Q: The target is the bacterial ribosomal silencing factor RsfS.

Target sequence: MTSLELAQKAAAILDNKKADELKVLGIRELSVLADYFVLATGTSSTHVKALADELEFQLKETGTMPDHVEGYRSNSWILLDYGHVVIHVFTAEARRFYDLDRLWQDAENIELNFLSKAE

Starting minibinder sequence: SMSKQDKRQFIELLEAGLRAIKRGEDLESLLYYLAKFAKKLAEKYNPDFYKVAEAFQAVSKLYKKYGGDNKEVLEAIKNVLLEAIKFAKSQ

This is the structural model for those sequences.
Amino acid sequence: MTSLELAQKAAAILDNKKADELKVLGIRELSVLADYFVLATGTSSTHVKALADELEFQLKETGTMPDHVEGYRSNSWILLDYGHVVIHVFTAEARRFYDLDRLWQDAENIELNFLSKAE
Amino acid sequence: SMSKQDKRQFIELLEAGLRAIKRGEDLESLLYYLAKFAKKLAEKYNPDFYKVAEAFQAVSKLYKKYGGDNKEVLEAIKNVLLEAIKFAKSQ
């Protein structure tokens, strides 16, 4: 599975579990950190945990394991590091506070293929 | 030399850390991410960034061990952030 395919699959899982403010950012040309970021917002810390748990579960079913997972103590910002794809699941409050959207505002917003079907 | 984009993004995220301490925000994911960012900067630009990464790893371990409201740990994190900002700006 390519990095783009992983990012799209992660976004589809998050959308299916009702994440808000879902984005995939192409950052390879802007940062050393990864090829793609996936950003999502949960409606509560409980929802943030559920989103992250579902991501790990479904990706593991395809043989994809994270390098690291962080943030499960508070569930305000859970980071799932898959190497070239980093997934960030925030509460709305944490999303606005850290404002990764602004920090990487020059990144390409990757079109979410599954959303074109839902429209 | 470090790209302007990587330098700006790293410094702005470090500054967000200072604001997070003032606001009492949870720091777990931020500290991991800063350590990872510093490692990548060390690999690509200046190996002295490994010292920055090690500092963030150390305070992350303390943060997890003693909790998010331990004043001495938060002060250590603040000092690591300030030193990292100073170092990054000099690059």
């Amino acid at each position: 599975m390519t990095s783009l395919e992983l990012a799209q699959k992660a976004a589809a899982i998050l959308d299916n579990k009702k994440a808000d403010e879902l984005k995939v950012l192409g950052i390879r040309e802007l940062s050393v950190l990864a090829d793609y970021f996936v950003l999502a917002t949960g409606t509560s810390s409980t929802h943030v945990k559920a989103l992250a748990d579902e991501l790990e579960f479904q990706l593991k079913e395809t043989g994809t394991m994270p390098d690291h997972v962080e943030g499960y103590r508070s569930n305000s910002w859970i980071l799932l590091d898959y190497g070239h794809v980093v997934i960030h699941v925030f509460t709305a409050e944490a999303r606005r506070f850290y404002d990764l959207d602004r920090l990487w505002q020059d990144a390409e917003n990757i079109e979410l293929n599954f959303l074109s079907k839902a429209e | 030399s470090m790209s302007k984009q990587d330098k700006r993004q790293f410094i702005e995220l470090l500054e967000a850390g200072l604001r997070a301490i003032k606001r009492g925000e949870d720091l777990e994911s931020l500290l991991y991410y800063l350590a990872k960012f510093a490692k990548k900067l060390a690999e690509k630009y200046n190996p002295d960034f490994y010292k920055v990464a090690e500092a963030f790893q150390a305070v992350s371990k303390l943060y997890k061990k003693y909790g998010g409201d331990n004043k001495e740990v938060l002060e250590a994190i603040k000092n690591v952030l300030l030193e990292a900002i100073k170092f990054a700006k000099s690059q």

A: All structures and binding outcomes discussed here are computed predictions, not measurements.

Q: How does the first candidate, L30T in the binder's second helix, fare?

A: It scores far below the starting sequence, which remains the parent sequence. Binder Leu30 rests against target Trp77 and Tyr98. Threonine forms a hydrogen bond to Tyr98 but gives up the packing on both rings, suggesting that a small polar side chain cannot replace leucine's nonpolar bulk.

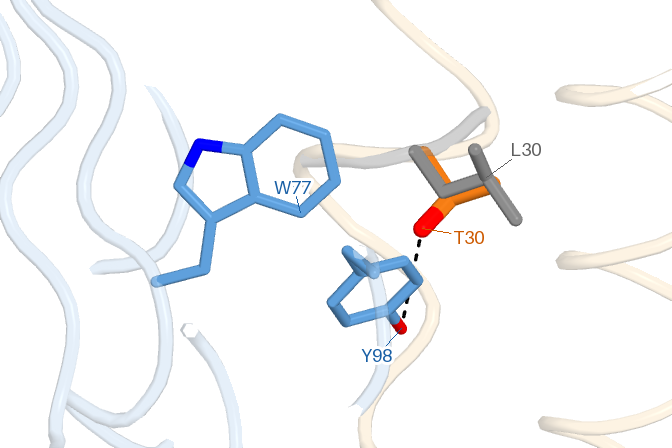
L30T beside target Trp77 and Tyr98, with the old side chain in gray, the new one in orange and target residues in blue. The close-ups each come from a single predicted structure, whose polar contacts are dashed; a bond that most other predictions lack is treated as absent in the text.

Q: What about E12R, in the first helix?

A: Predicted binding is essentially unchanged, so the parent sequence keeps Glu12. The glutamate forms a salt bridge with target Arg102 and touches Leu103, while arginine retains only the Leu103 contact. The bridge may be dispensable, or a new one between binder Arg8 and target Asp106 may compensate.

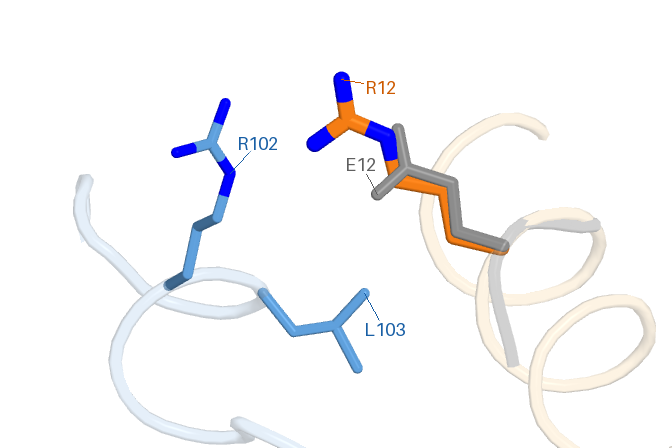
E12R with target Arg102 and Leu103.

Q: What does R23E do, farther along that helix?

A: It improves predicted binding and is carried forward. Both arginine and glutamate lie against target Phe97. Nearby, binder Glu25 gains contact with target Tyr98, and binder Glu28 bonds to the backbone of target Arg73. Replacing arginine may help this region settle, though the contact at position 23 does not itself explain the gain.

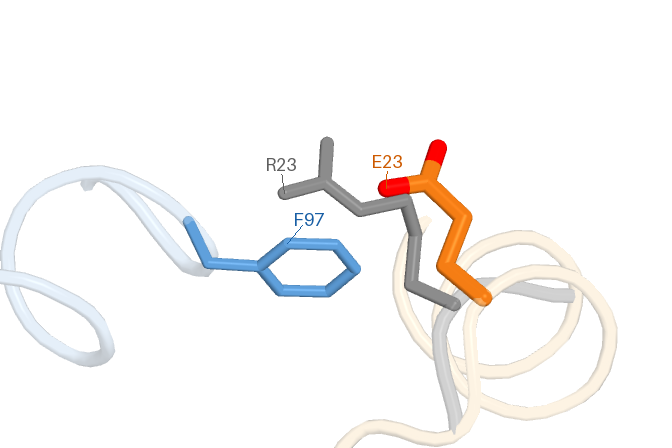
R23E next to target Phe97.

Q: With Glu23 in place, how does L30V compare?

A: Predicted binding is sharply reduced, and Leu30 stays. Valine still touches target Trp77 and Tyr98, but in the neighboring binder loop, Glu25 loses contact with target Tyr98 and Asp26 loses its hydrogen bond to target Ser74. Valine and threonine are both shorter than leucine and branch close to the backbone, so reach and shape probably matter as well as hydrophobicity.

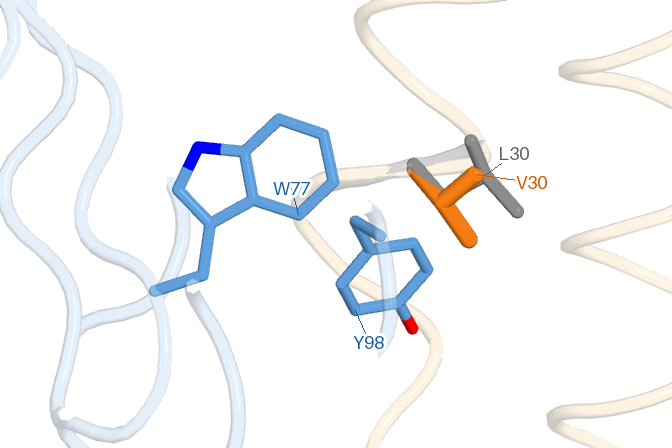
L30V with target Trp77 and Tyr98.

Q: What happens with A20D, in the first helix?

A: This candidate scores far below the parent sequence. Binder Ala20 sets its methyl group against target Phe97. Aspartate touches both Phe97 and Tyr98 and hydrogen-bonds to the latter, but the cost of fitting a larger, charged group against these rings probably outweighs that bond.

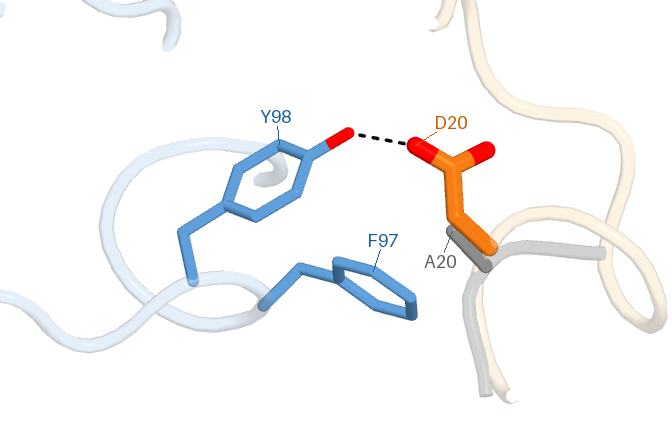
A20D beside target Phe97 and Tyr98.

Q: And K40F, in the second helix?

A: Predicted binding is reduced, so Lys40 remains. The lysine lies against target Val32, whereas phenylalanine spreads across target Ser31, Val32 and Leu33. Meanwhile, binder Asp6 loses its packing on Val32 and its hydrogen bond to that residue's backbone. The ring may disturb how this target loop meets the first helix.

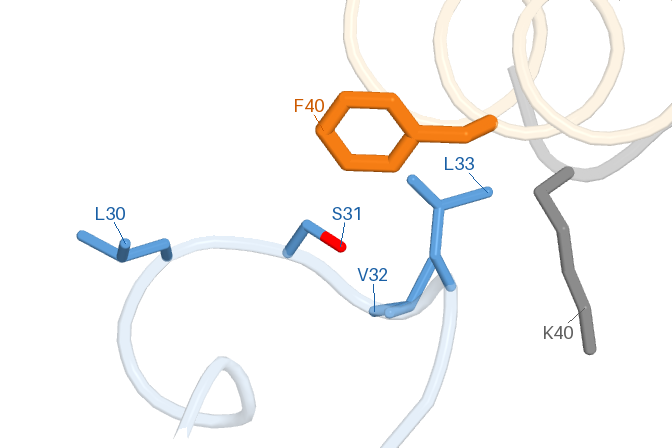
K40F with target Leu30, Ser31, Val32 and Leu33.

Q: Returning to position 23, how does E23V score?

A: About level with the parent sequence, which keeps Glu23. Valine touches target Phe97 just as glutamate does. Since a neutral side chain serves equally well, the gain from R23E probably owes more to removing arginine than to adding a negative charge.

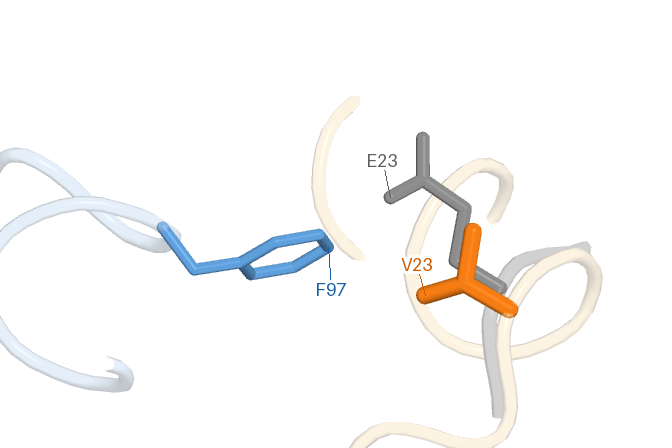
E23V next to target Phe97.

Q: What comes of K64R, in the third helix?

A: Predicted binding is about the same, and Lys64 is retained. Either side chain forms a salt bridge with target Glu70, and the binder backbone here hydrogen-bonds to target Arg73 in both cases. The two positive residues appear interchangeable.

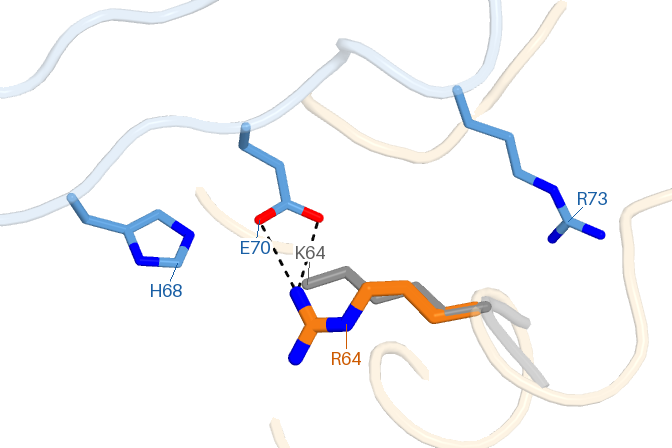
K64R with target His68, Glu70 and Arg73.

Q: How about E28K, early in the second helix?

A: It scores below the parent sequence and is set aside. Binder Glu28 sits near the like charge of target Glu70, so a reversal might look attractive. Lysine still touches target Glu70 and Gly71, but loses the packing on Arg73 and the hydrogen bonds to the Gly71 and Arg73 backbones. Those losses may contribute, as may bringing a positive charge near Arg73.

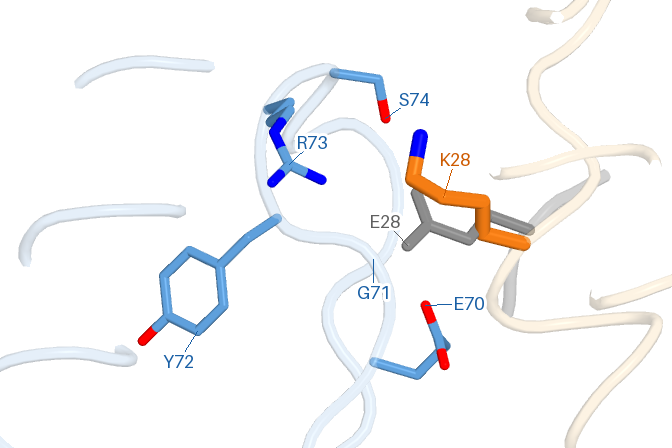
E28K beside the target stretch from Glu70 to Ser74.

Q: What does A20W do?

A: It greatly reduces predicted binding, so Ala20 stays. Like aspartate, tryptophan keeps alanine's contact with target Phe97 and adds packing and a hydrogen bond to Tyr98. Binder Ala16, however, loses its contact with that tyrosine. Similar outcomes from such different replacements suggest there is room only for a small side chain.

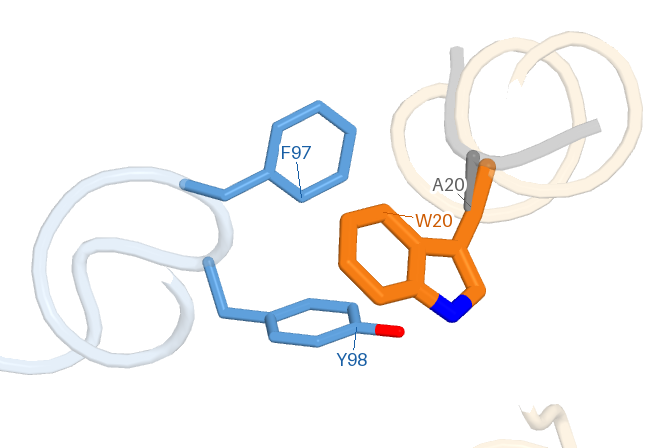
A20W with target Phe97 and Tyr98.

Q: And L41R, in the second helix?

A: This candidate scores above the parent sequence and takes its place. Leucine and arginine both only graze target Val32. Elsewhere, target Trp104 trades a hydrogen bond with binder Gln9 for one with binder Tyr33. A charged residue may suit this peripheral site better than leucine, but the contacts offer no clear explanation.

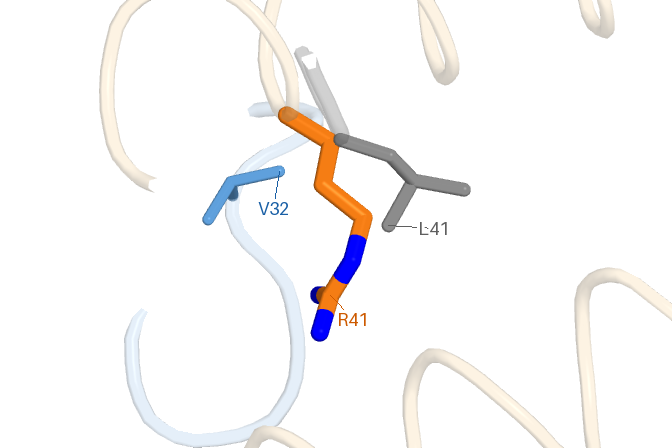
L41R near target Val32.

Q: On the R23E+L41R parent sequence, what is the effect of D26E?

A: Predicted binding is effectively unchanged, and the change is not kept. Binder Asp26, in the loop between the first two helices, hydrogen-bonds to target Ser74. Glutamate loses that bond but still touches Ser74 and preserves the bond from its own backbone to target Tyr98. The side-chain bond therefore seems dispensable.

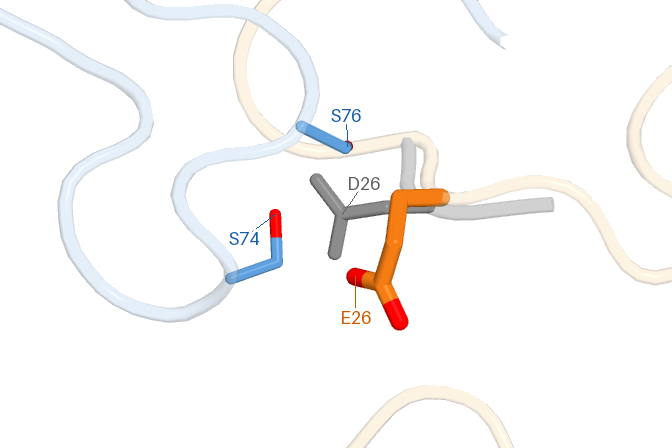
D26E with target Ser74 and Ser76.

Q: How does Q9L, in the first helix, compare?

A: It scores roughly level with the parent sequence, so Gln9 stays. The glutamine lies against target Leu103 and Trp104 and hydrogen-bonds to the Leu103 backbone. Leucine touches both residues without that bond, at no apparent net cost.

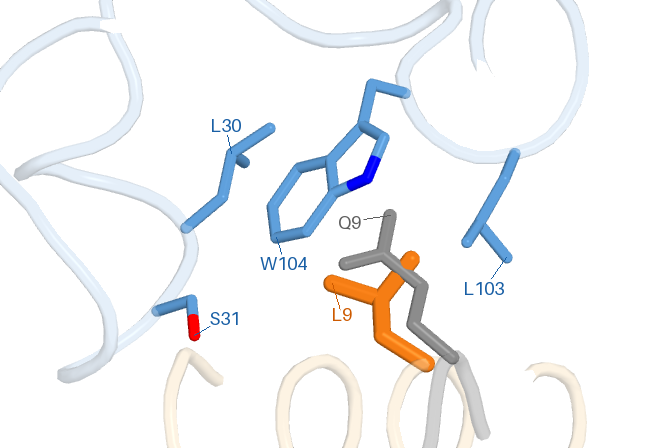
Q9L among target Leu30, Ser31, Leu103 and Trp104.

Q: And Q9A at the same position?

A: Again, predicted binding is about unchanged, and the parent sequence stands. Even alanine maintains contact with target Leu103 and Trp104. Neither glutamine's polar group nor its length seems essential here.

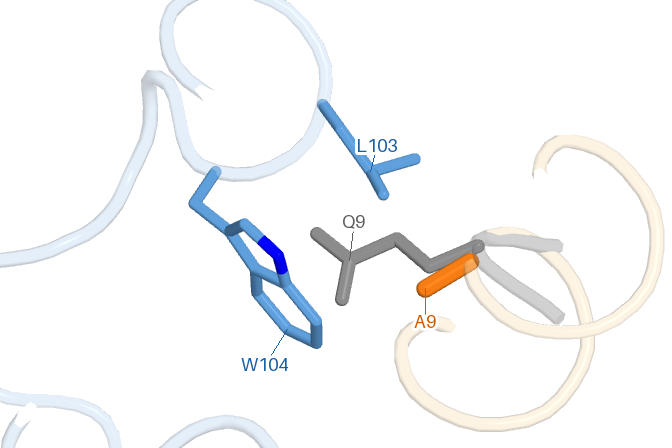
Q9A with target Leu103 and Trp104.

Q: What happens with E28S?

A: The candidate scores on a par with the parent sequence, which keeps Glu28. Serine touches target Glu70 without the charge repulsion, but gives up the packing and backbone hydrogen bond at target Gly71. These effects may cancel. Because glutamate is replaceable, the E28K result more likely reflects lysine's charge or length than lost bonds alone.

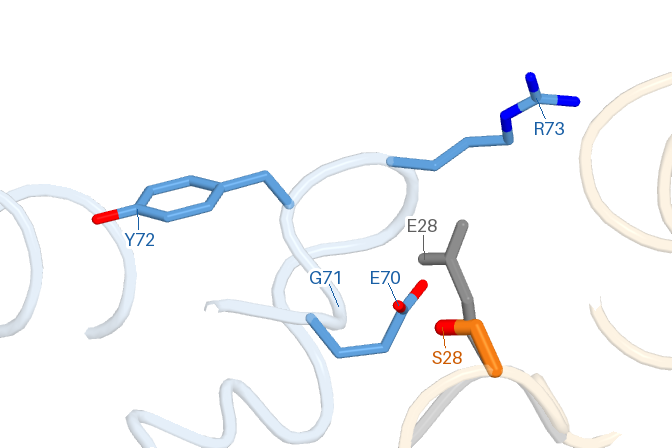
E28S beside target Glu70, Gly71, Tyr72 and Arg73.

Q: How does Y33L, in the second helix, fare?

A: Predicted binding is improved, and the change joins the parent sequence. Binder Tyr33 sits against target Leu33, Phe37, Trp77, Leu79 and His88 and hydrogen-bonds to Trp104. Leucine loses that bond and the Phe37 contact but keeps the rest. Binder Met2 and Gln9 gain contacts with target Ser31, as does binder Asp6 with target Val32, although Gln9 lets go of target Leu103. A smaller, nonpolar side chain may fit this largely hydrophobic patch better and let the first helix adjust.

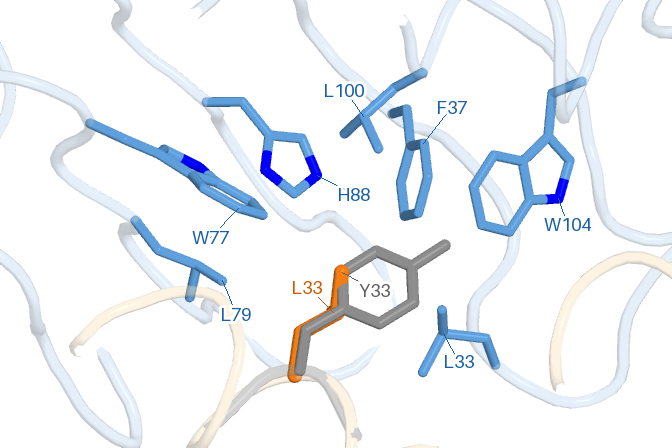
Y33L among target Leu33, Phe37, Trp77, Leu79, His88 and Trp104.

Q: What about S60A, in the third helix?

A: It leaves predicted binding about where it is, so Ser60 remains. The serine only brushes target Glu70, and alanine makes no consistent contact with the target. The hydroxyl appears to contribute little.

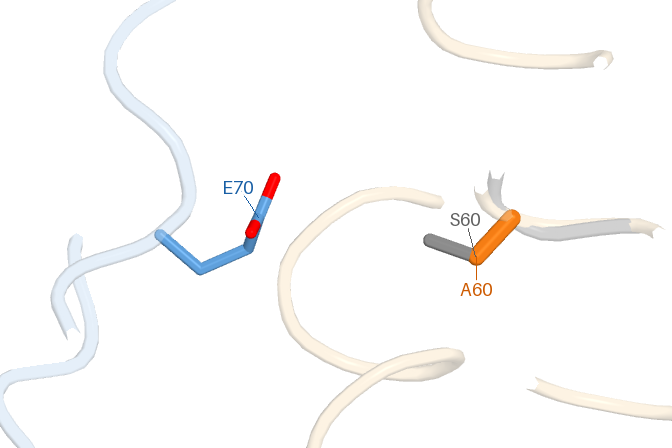
S60A near target Glu70.

Q: Which sequence is best overall?

A: The one carrying R23E+Y33L+L41R. It scores far above the starting sequence, and its interface is predicted with confidence.

Final sequence: SMSKQDKRQFIELLEAGLRAIKEGEDLESLLYLLAKFAKKRAEKYNPDFYKVAEAFQAVSKLYKKYGGDNKEVLEAIKNVLLEAIKFAKSQ

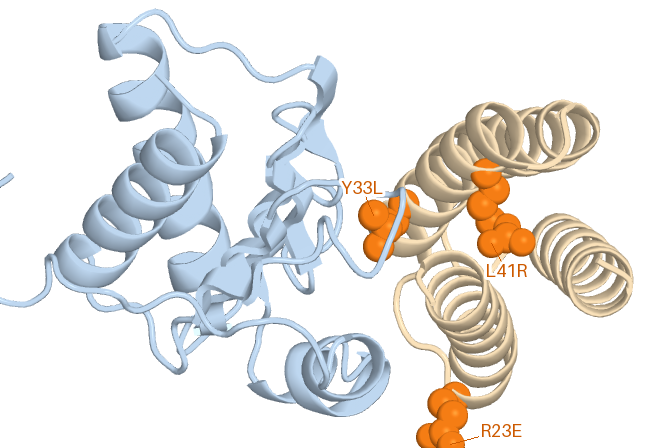
The final complex, with the target in pale blue, the binder in pale orange and side chains that differ from the start as orange spheres.

Q: What does this target want from a binder?

A: The predictions favor nonpolar side chains of well-matched size against its aromatic and hydrophobic surface. That means a small alanine at binder position 20 against target Phe97 and Tyr98, leucine at 30 against target Trp77 and Tyr98, and leucine over tyrosine at 33 against target Leu33, Trp77, Leu79 and His88.

Around that core, lysine or arginine at binder position 64 pairs with target Glu70. Binder Tyr32 and Lys36 bond to target Asp81, though no candidate tests them. The predictions prefer glutamate or valine to arginine at binder position 23, and arginine to leucine at 41, while positions 9, 12, 26 and 60 tolerate the changes tried.

They disfavor bulk or charge at 20, short branched side chains at 30, lysine at 28 and phenylalanine at 40. An added hydrogen bond or a wider contact does not by itself improve predicted binding, and fit in the core appears to matter more.